# Antibody Fv designs against the canary circovirus Rep endonuclease domain

A tyrosine sits beside a run of acidic helical residues at this site on the target, the endonuclease domain of the replication-associated protein (Rep) from canary circovirus. All structures and binding effects here are computed, and only experiments could confirm them.

Target: AAAAKRWCFTLNNYTAEEEAKVRALLPGEFHFAICGKERGEQGTPHLQGFLHFKKKQRLSALKKLLARAHWEKARGSDHDNEEYCSKENDVILTIGEP

Starting Fv: VH: QVQLQESGPGLVKPSETLSLTCTVSGFSVTSYRVHWVRQAPGKGLEWLGVIRRNRPPIYNTPFTSRLTISVDTSKNQFSLKLSSVTAADTAVYYCARDDVFVIAHWGQGTLVTVSS VL: EIVLTQSPDFQSVTPKEKVTITCRASQSVDLSLHWYQQKPDQSPKLLIKHADELESGIPSRFSGSGSGTDFTLTINSLEAEDAATYYCQQYFYWPRTFGQGTKLEIK

A model of the two together, with the target as the first chain:
Amino acid sequence: AAAAKRWCFTLNNYTAEEEAKVRALLPGEFHFAICGKERGEQGTPHLQGFLHFKKKQRLSALKKLLARAHWEKARGSDHDNEEYCSKENDVILTIGEP
Amino acid sequence: QVQLQESGPGLVKPSETLSLTCTVSGFSVTSYRVHWVRQAPGKGLEWLGVIRRNRPPIYNTPFTSRLTISVDTSKNQFSLKLSSVTAADTAVYYCARDDVFVIAHWGQGTLVTVSS
Amino acid sequence: EIVLTQSPDFQSVTPKEKVTITCRASQSVDLSLHWYQQKPDQSPKLLIKHADELESGIPSRFSGSGSGTDFTLTINSLEAEDAATYYCQQYFYWPRTFGQGTKLEIK
């Protein structure tokens, strides 16, 4: 039921196919997008992403994009999320600017 | 489990430099942003600055010429230095950890009095 | 810098009453508005994060609402232990800023 323009996601134990989907995101759909590779406290690899769409999206559309990801409506500014998603210095996607 | 503890001298003379240490446990100083906030007696909360991961600190505008915050990763500590202090800098000083865009875990605070 | 203006500055209240405190931001801060409670000689305690999310361990009589520039903290049925000073805080722009505070006292 919640539609929003700004979403964050976490995807644990991502596969090469899932990483490729992130790398293939279309620049024309976003004001800003960023995704980095990270490891949790127990060493679990995960993707940490932030998407600021030009048009509102529902959770169902996001799940079609990455079904296994945990999606939440974003908190913080685009600048905060740029910093958060790049904190481990392994950015795999950048579209636009915060 | 997450704990932050401020420490330093309780009394500082005017014109000198106020120096504080924030010792943390339950998390790595390289993993989270840590903020400094102060509160003059009977007054409200005043945000001073933040130390960030792999980025320069950000300081509140009135303090950009006098304030330095830093981290010592080998000691798991944060530090604050405020130069050229006056009585107006008398306050309780807090360090606090950022939990994904919210200042959630606060130290107990330490009072610093600026007096001759 | 973003100025947060709370209202009222002070309120004397009777237990079990509903209390409403407002916070107005000088520019939109989206949902990045948090509420803290501070009792004398204590550190601030986070009550509400991201405008309307109750922090773990905080009684359900506390709630938050609003977005953009207008935010409200509500205490549905005031308890004596809720006597404290309440601060809103925005976390959308640098520098981060706090409201001036609202002091609640029990009649």

Numbering is sequential along each chain. Antibody residues are marked heavy or light, and unmarked residues belong to the target.

At the start, heavy R33, R52 and R55 and light R96 face the acidic cluster of D80, E82 and E83. Heavy V100 and F101 meet the tyrosine, Y84, while the light chain reaches R6 and the loop from R75 to S77. Each mutation is made on the working design, the best so far, and compared with it.

Design 1. Heavy R33H leaves predicted binding about the same and is not kept. In CDR-H1, arginine forms salt bridges with D80 and E83, whereas histidine makes a hydrogen bond to E83. Heavy R52 also stops packing against E83. The arginine's charge pairs apparently offer little net advantage here.

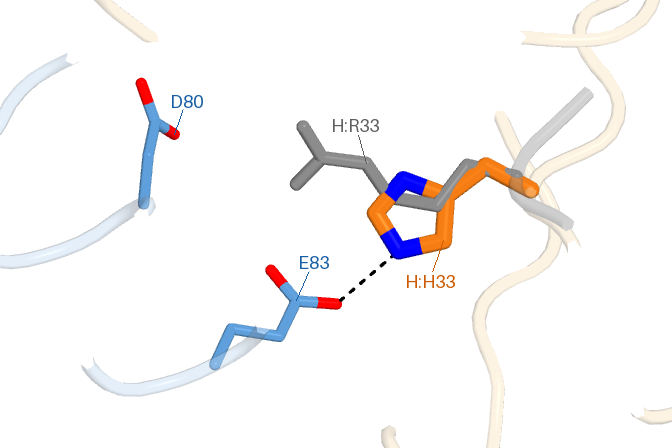
Heavy R33H beside D80 and E83, with the old side chain gray, the new one orange and target residues blue. The close-ups each come from a single predicted structure, whose polar contacts are dashed; only those that persist from model to model count as bonds in the text.

Design 2. Heavy R55H is predicted to diminish binding. This CDR-H2 arginine pairs with E82, lies against E83 and hydrogen-bonds to S86. Histidine only grazes the area, probably because it is too short and too weakly charged to do the same work.

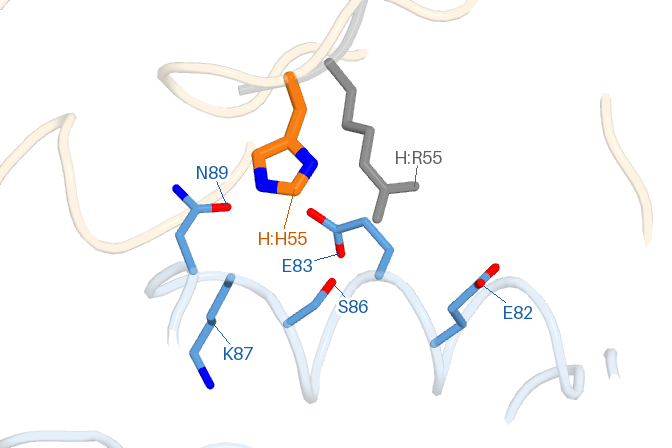
Heavy R55H with E82, E83, S86, K87 and N89.

Design 3. Heavy N54R makes no clear difference in silico. The CDR-H2 asparagine skims K87 and N89, while arginine reaches the K87 backbone with a hydrogen bond. The cost of ordering a long side chain may cancel that bond, and asparagine stays.

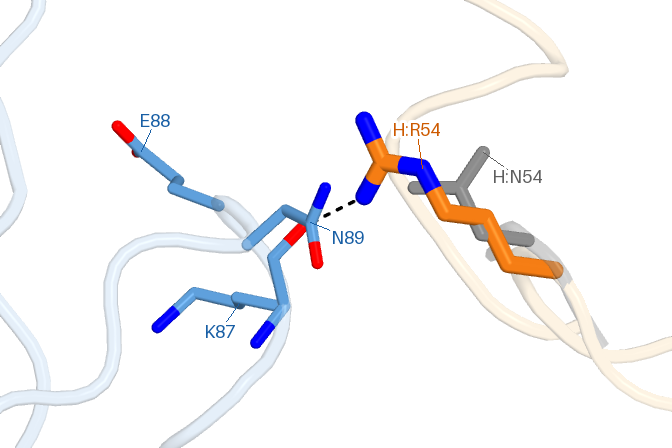
Heavy N54R near K87, E88 and N89.

Design 4. Light E53T computes as roughly neutral and is not adopted. The CDR-L2 salt bridge to R75 becomes a hydrogen bond, suggesting that an uncharged polar partner suffices. Elsewhere, light F92 gains contact with R6, while heavy R52 and R55 give up some contacts with the helix.

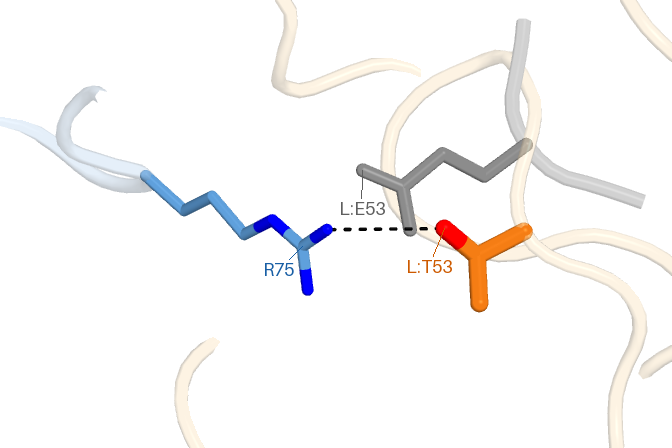
Light E53T next to R75.

Design 5. Heavy F101S brings a large predicted loss. From CDR-H3, phenylalanine nestles among R75, G76, D80, N81 and Y84, spanning loop and helix. With serine, the complex cannot be modelled reliably. A small polar group presumably cannot replace the ring's broad surface.

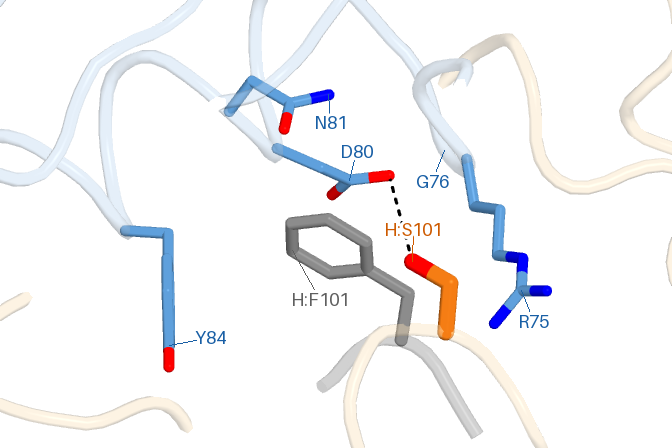
Heavy F101S with R75, G76, D80, N81 and Y84.

Design 6. Heavy V100P slightly outperforms the working design in silico and is carried forward. Valine and proline both rest against Y84, so the contacts do not explain the difference. Proline may steady CDR-H3 while preserving a nonpolar face for the tyrosine.

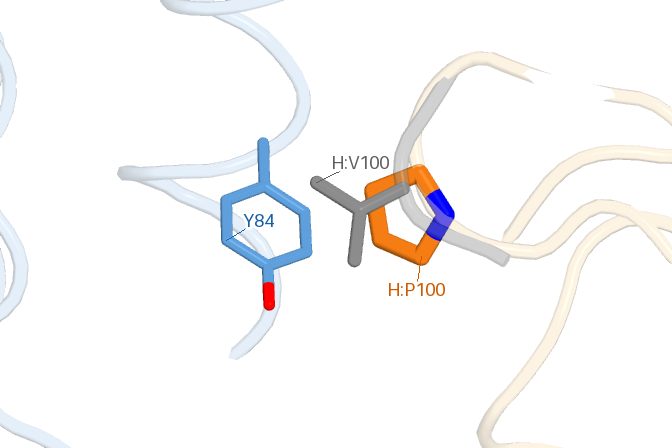
Heavy V100P beside Y84.

Design 7. Heavy F101N is predicted to diminish binding sharply. Where phenylalanine fits between the R75 loop and the helix, asparagine yields no dependable model of the complex. It is larger than serine but still polar, which points to a need for hydrophobic bulk.

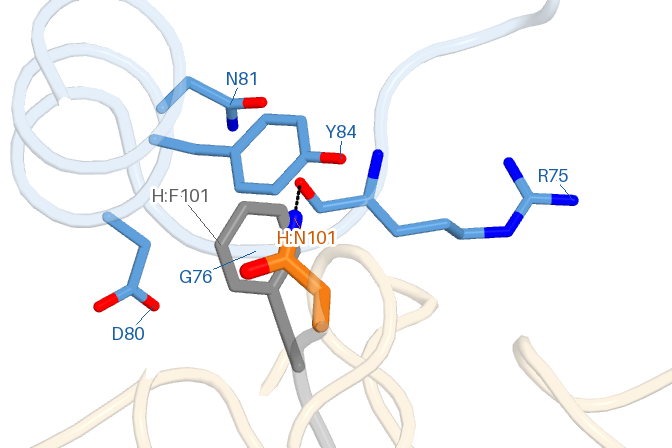
Heavy F101N shown with R75, G76, D80, N81 and Y84.

Design 8. Light D30E underperforms in silico. Aspartate in CDR-L1 forms a salt bridge with R6, but glutamate hardly engages it, and a new contact between heavy R53 and E88 does not compensate. Since the charge is unchanged, the extra length is the likely problem.

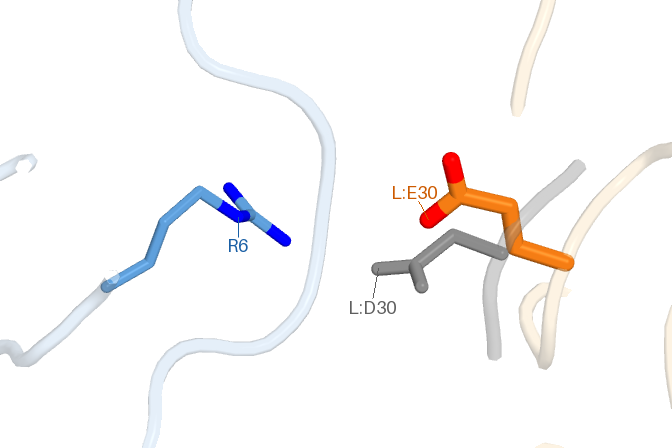
Light D30E near R6.

Design 9. Light W94R gives a predicted loss. The CDR-L3 tryptophan only brushes D80, whereas arginine forms salt bridges with D80 and E83. Heavy R55 also trades packing on E83 for a salt bridge. These contacts alone do not explain the loss. Another positive charge may crowd the arginines already there, or tryptophan may support the antibody's own loops.

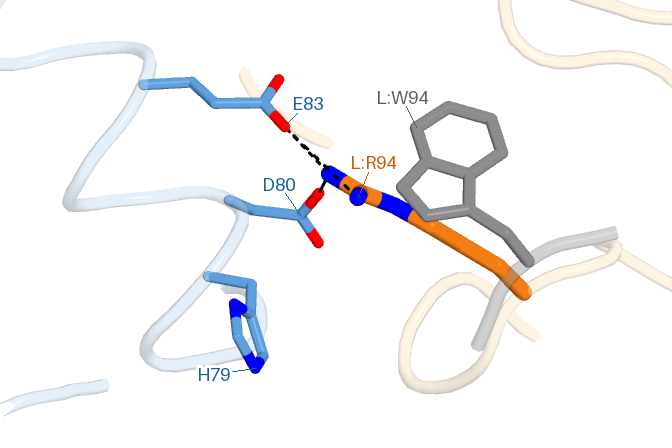
Light W94R with H79, D80 and E83.

Design 10. Heavy R33K is predicted to boost binding and joins heavy V100P in the working design. Arginine at this stage pairs with D80 and E83 and also lies against E83. Lysine keeps the packing and salt bridge at E83 but releases D80. Its smaller charged tip may fit more comfortably among the neighbouring basic residues.

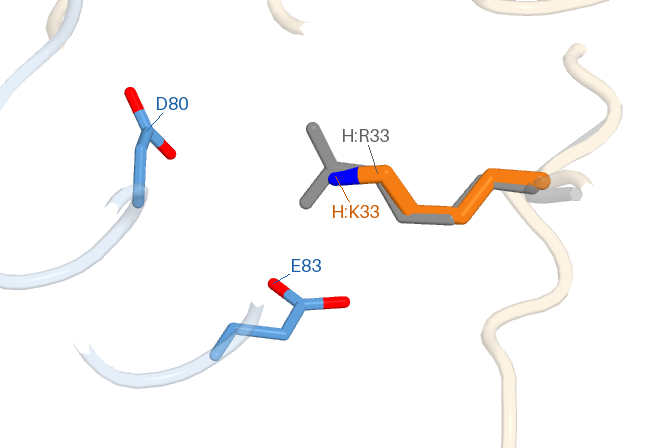
Heavy R33K beside D80 and E83.

Design 11. Light F92W yields a slight predicted gain and is kept. In the working design, this CDR-L3 phenylalanine rests on S77 alone, and tryptophan covers G76 as well. Glycine leaves the backbone exposed, which plausibly suits a wide, flat ring. The gain comes even though light D30 loses its salt bridge to R6.

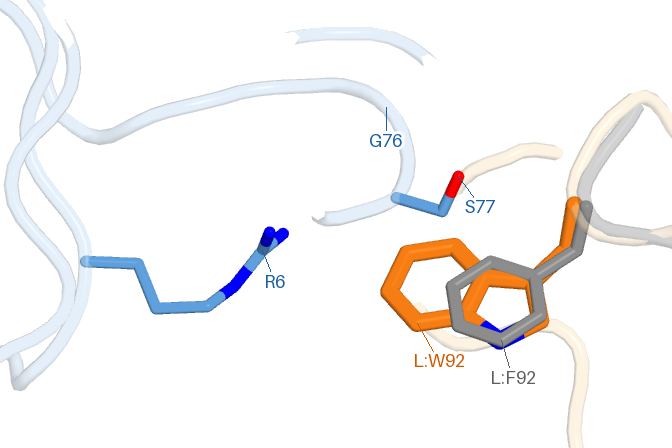
Light F92W with R6, G76 and S77.

Design 12. Heavy P100D underperforms by a wide margin in silico. Proline's packing against Y84 gives way to a hydrogen bond, and heavy F101 also loses its hold on that tyrosine. New hydrogen bonds from light H50 to R75 and light W94 to D80 do not make up for it. Y84 seems to prefer nonpolar cover, as valine and proline provide, to a carboxylate that is costly to take out of water.

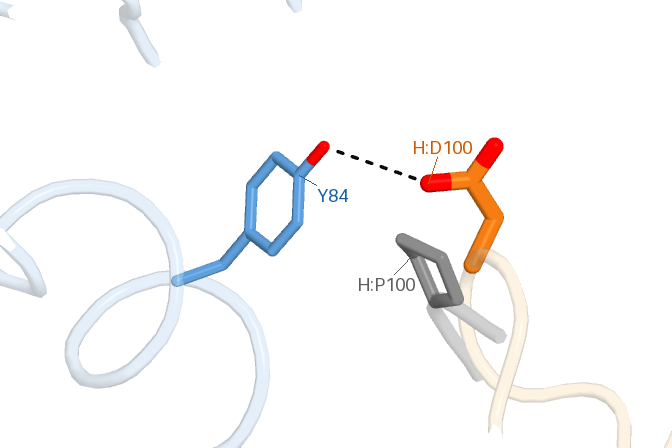
Heavy P100D next to Y84.

Design 13. Light W92I causes a large predicted loss. Tryptophan lies across G76 and S77, while isoleucine makes no lasting contact with the target. Hydrophobicity alone appears insufficient, as the branched side chain lacks the reach and flat face of either aromatic residue.

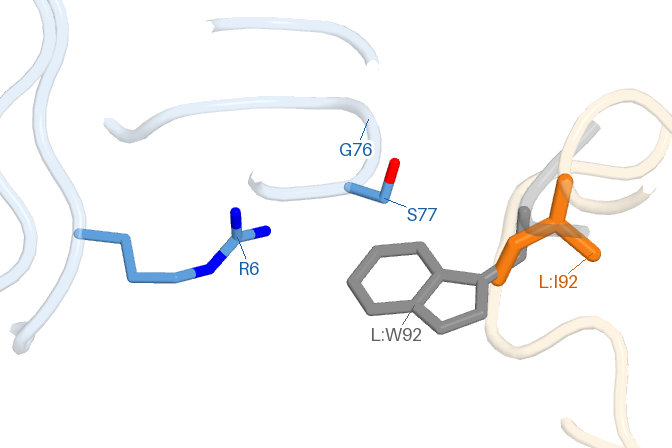
Light W92I near R6, G76 and S77.

Design 14. Heavy K33H is predicted to diminish binding. A hydrogen bond replaces lysine's salt bridge and packing at E83. Hydrogen bonds from heavy N54 to the K87 backbone and heavy R55 to S86 also disappear, although light D30 regains R6. This agrees with the earlier results, in which histidine roughly matches arginine and lysine surpasses it.

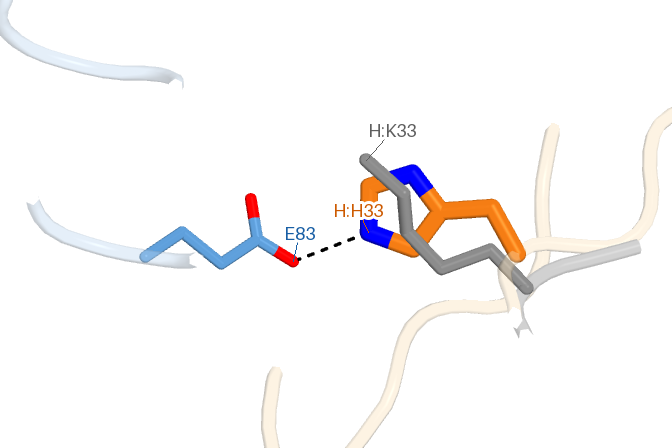
Heavy K33H beside E83.

Design 15. Light H50E underperforms the working design in silico. Both residues lie against R75 from CDR-L2, but glutamate forms no salt bridge with it. Instead, light K49 comes close to R75, and heavy K33 stops packing against E83. Repulsion between light K49 and R75 may contribute to the loss.

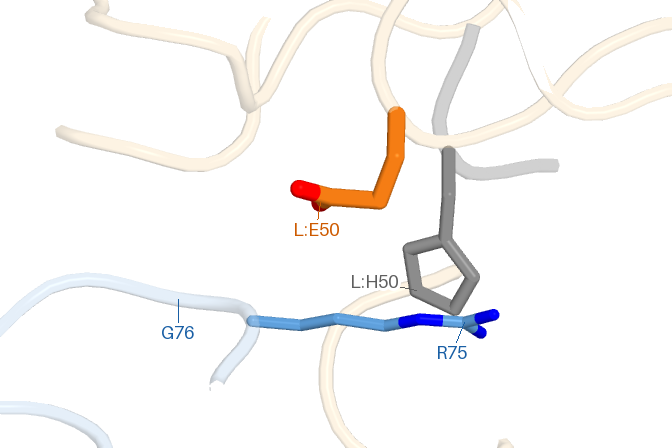
Light H50E with R75 and G76.

Design 16. With heavy F101L, the predicted loss is large. Leucine retains contact with R75 and D80 but misses G76, N81 and Y84. Taken with serine and asparagine, this suggests that the position needs the size and shape of the ring as well as its nonpolar character.

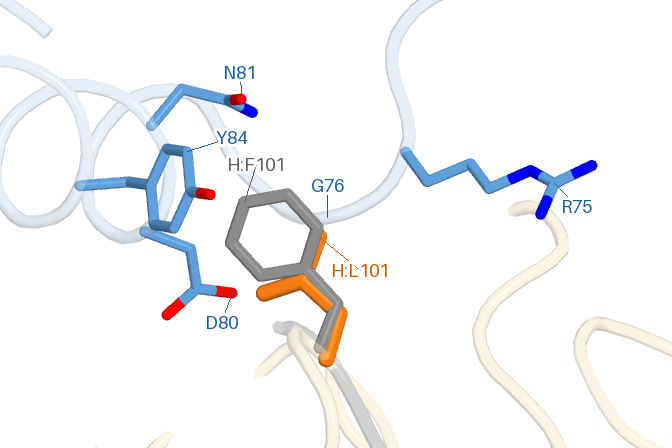
Heavy F101L among R75, G76, D80, N81 and Y84.

Design 17. Heavy N54D leaves computed binding essentially level and is not kept. The asparagine now hydrogen-bonds to the K87 backbone, whereas aspartate only skims K87 and N89. As with arginine at this position, that bond seems to matter little.

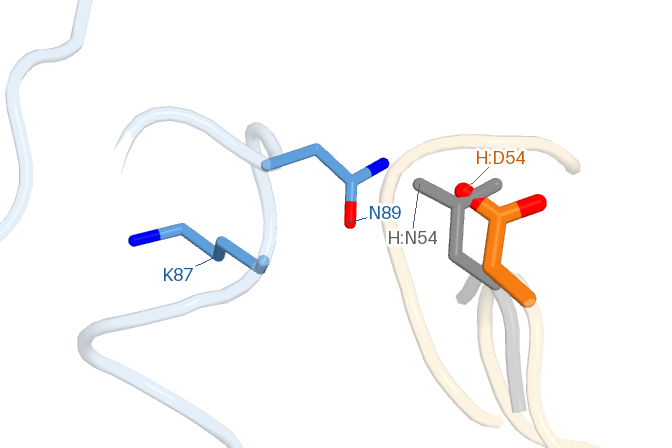
Heavy N54D near K87 and N89.

The best design overall is design 11, carrying heavy R33K/V100P and light F92W. It far outperforms the starting Fv in silico, and its interface is modelled with moderate confidence.

Final Fv: VH: QVQLQESGPGLVKPSETLSLTCTVSGFSVTSYKVHWVRQAPGKGLEWLGVIRRNRPPIYNTPFTSRLTISVDTSKNQFSLKLSSVTAADTAVYYCARDDPFVIAHWGQGTLVTVSS VL: EIVLTQSPDFQSVTPKEKVTITCRASQSVDLSLHWYQQKPDQSPKLLIKHADELESGIPSRFSGSGSGTDFTLTINSLEAEDAATYYCQQYWYWPRTFGQGTKLEIK

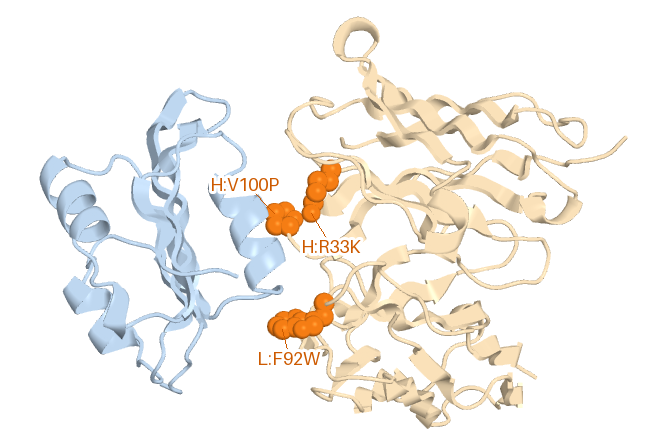
The whole final complex, with the target pale blue, the antibody pale orange and side chains that differ from the start as orange spheres.

The predictions favor aromatic and nonpolar packing across the R75 to S77 loop and Y84. That means phenylalanine at heavy 101, a broad ring at light 92, where tryptophan has a slight edge, and a compact nonpolar residue at heavy 100, where proline narrowly leads valine. Against R75, they prefer histidine to glutamate at light 50.

Along the acidic helix, they favor well-placed positive charges: lysine at heavy 33 for E83 and arginine at heavy 55 for E82 and S86. Heavy R52, heavy R53 and light R96 add modelled salt bridges but are untested. Heavy 54 and light 53 tolerate the polar replacements tried.

The changes to avoid, by these predictions, are removing the ring at heavy 101 or light 92, placing aspartate against Y84, lengthening light D30, and adding a charge at light 50 or light 94 simply because an opposite charge lies nearby on the target.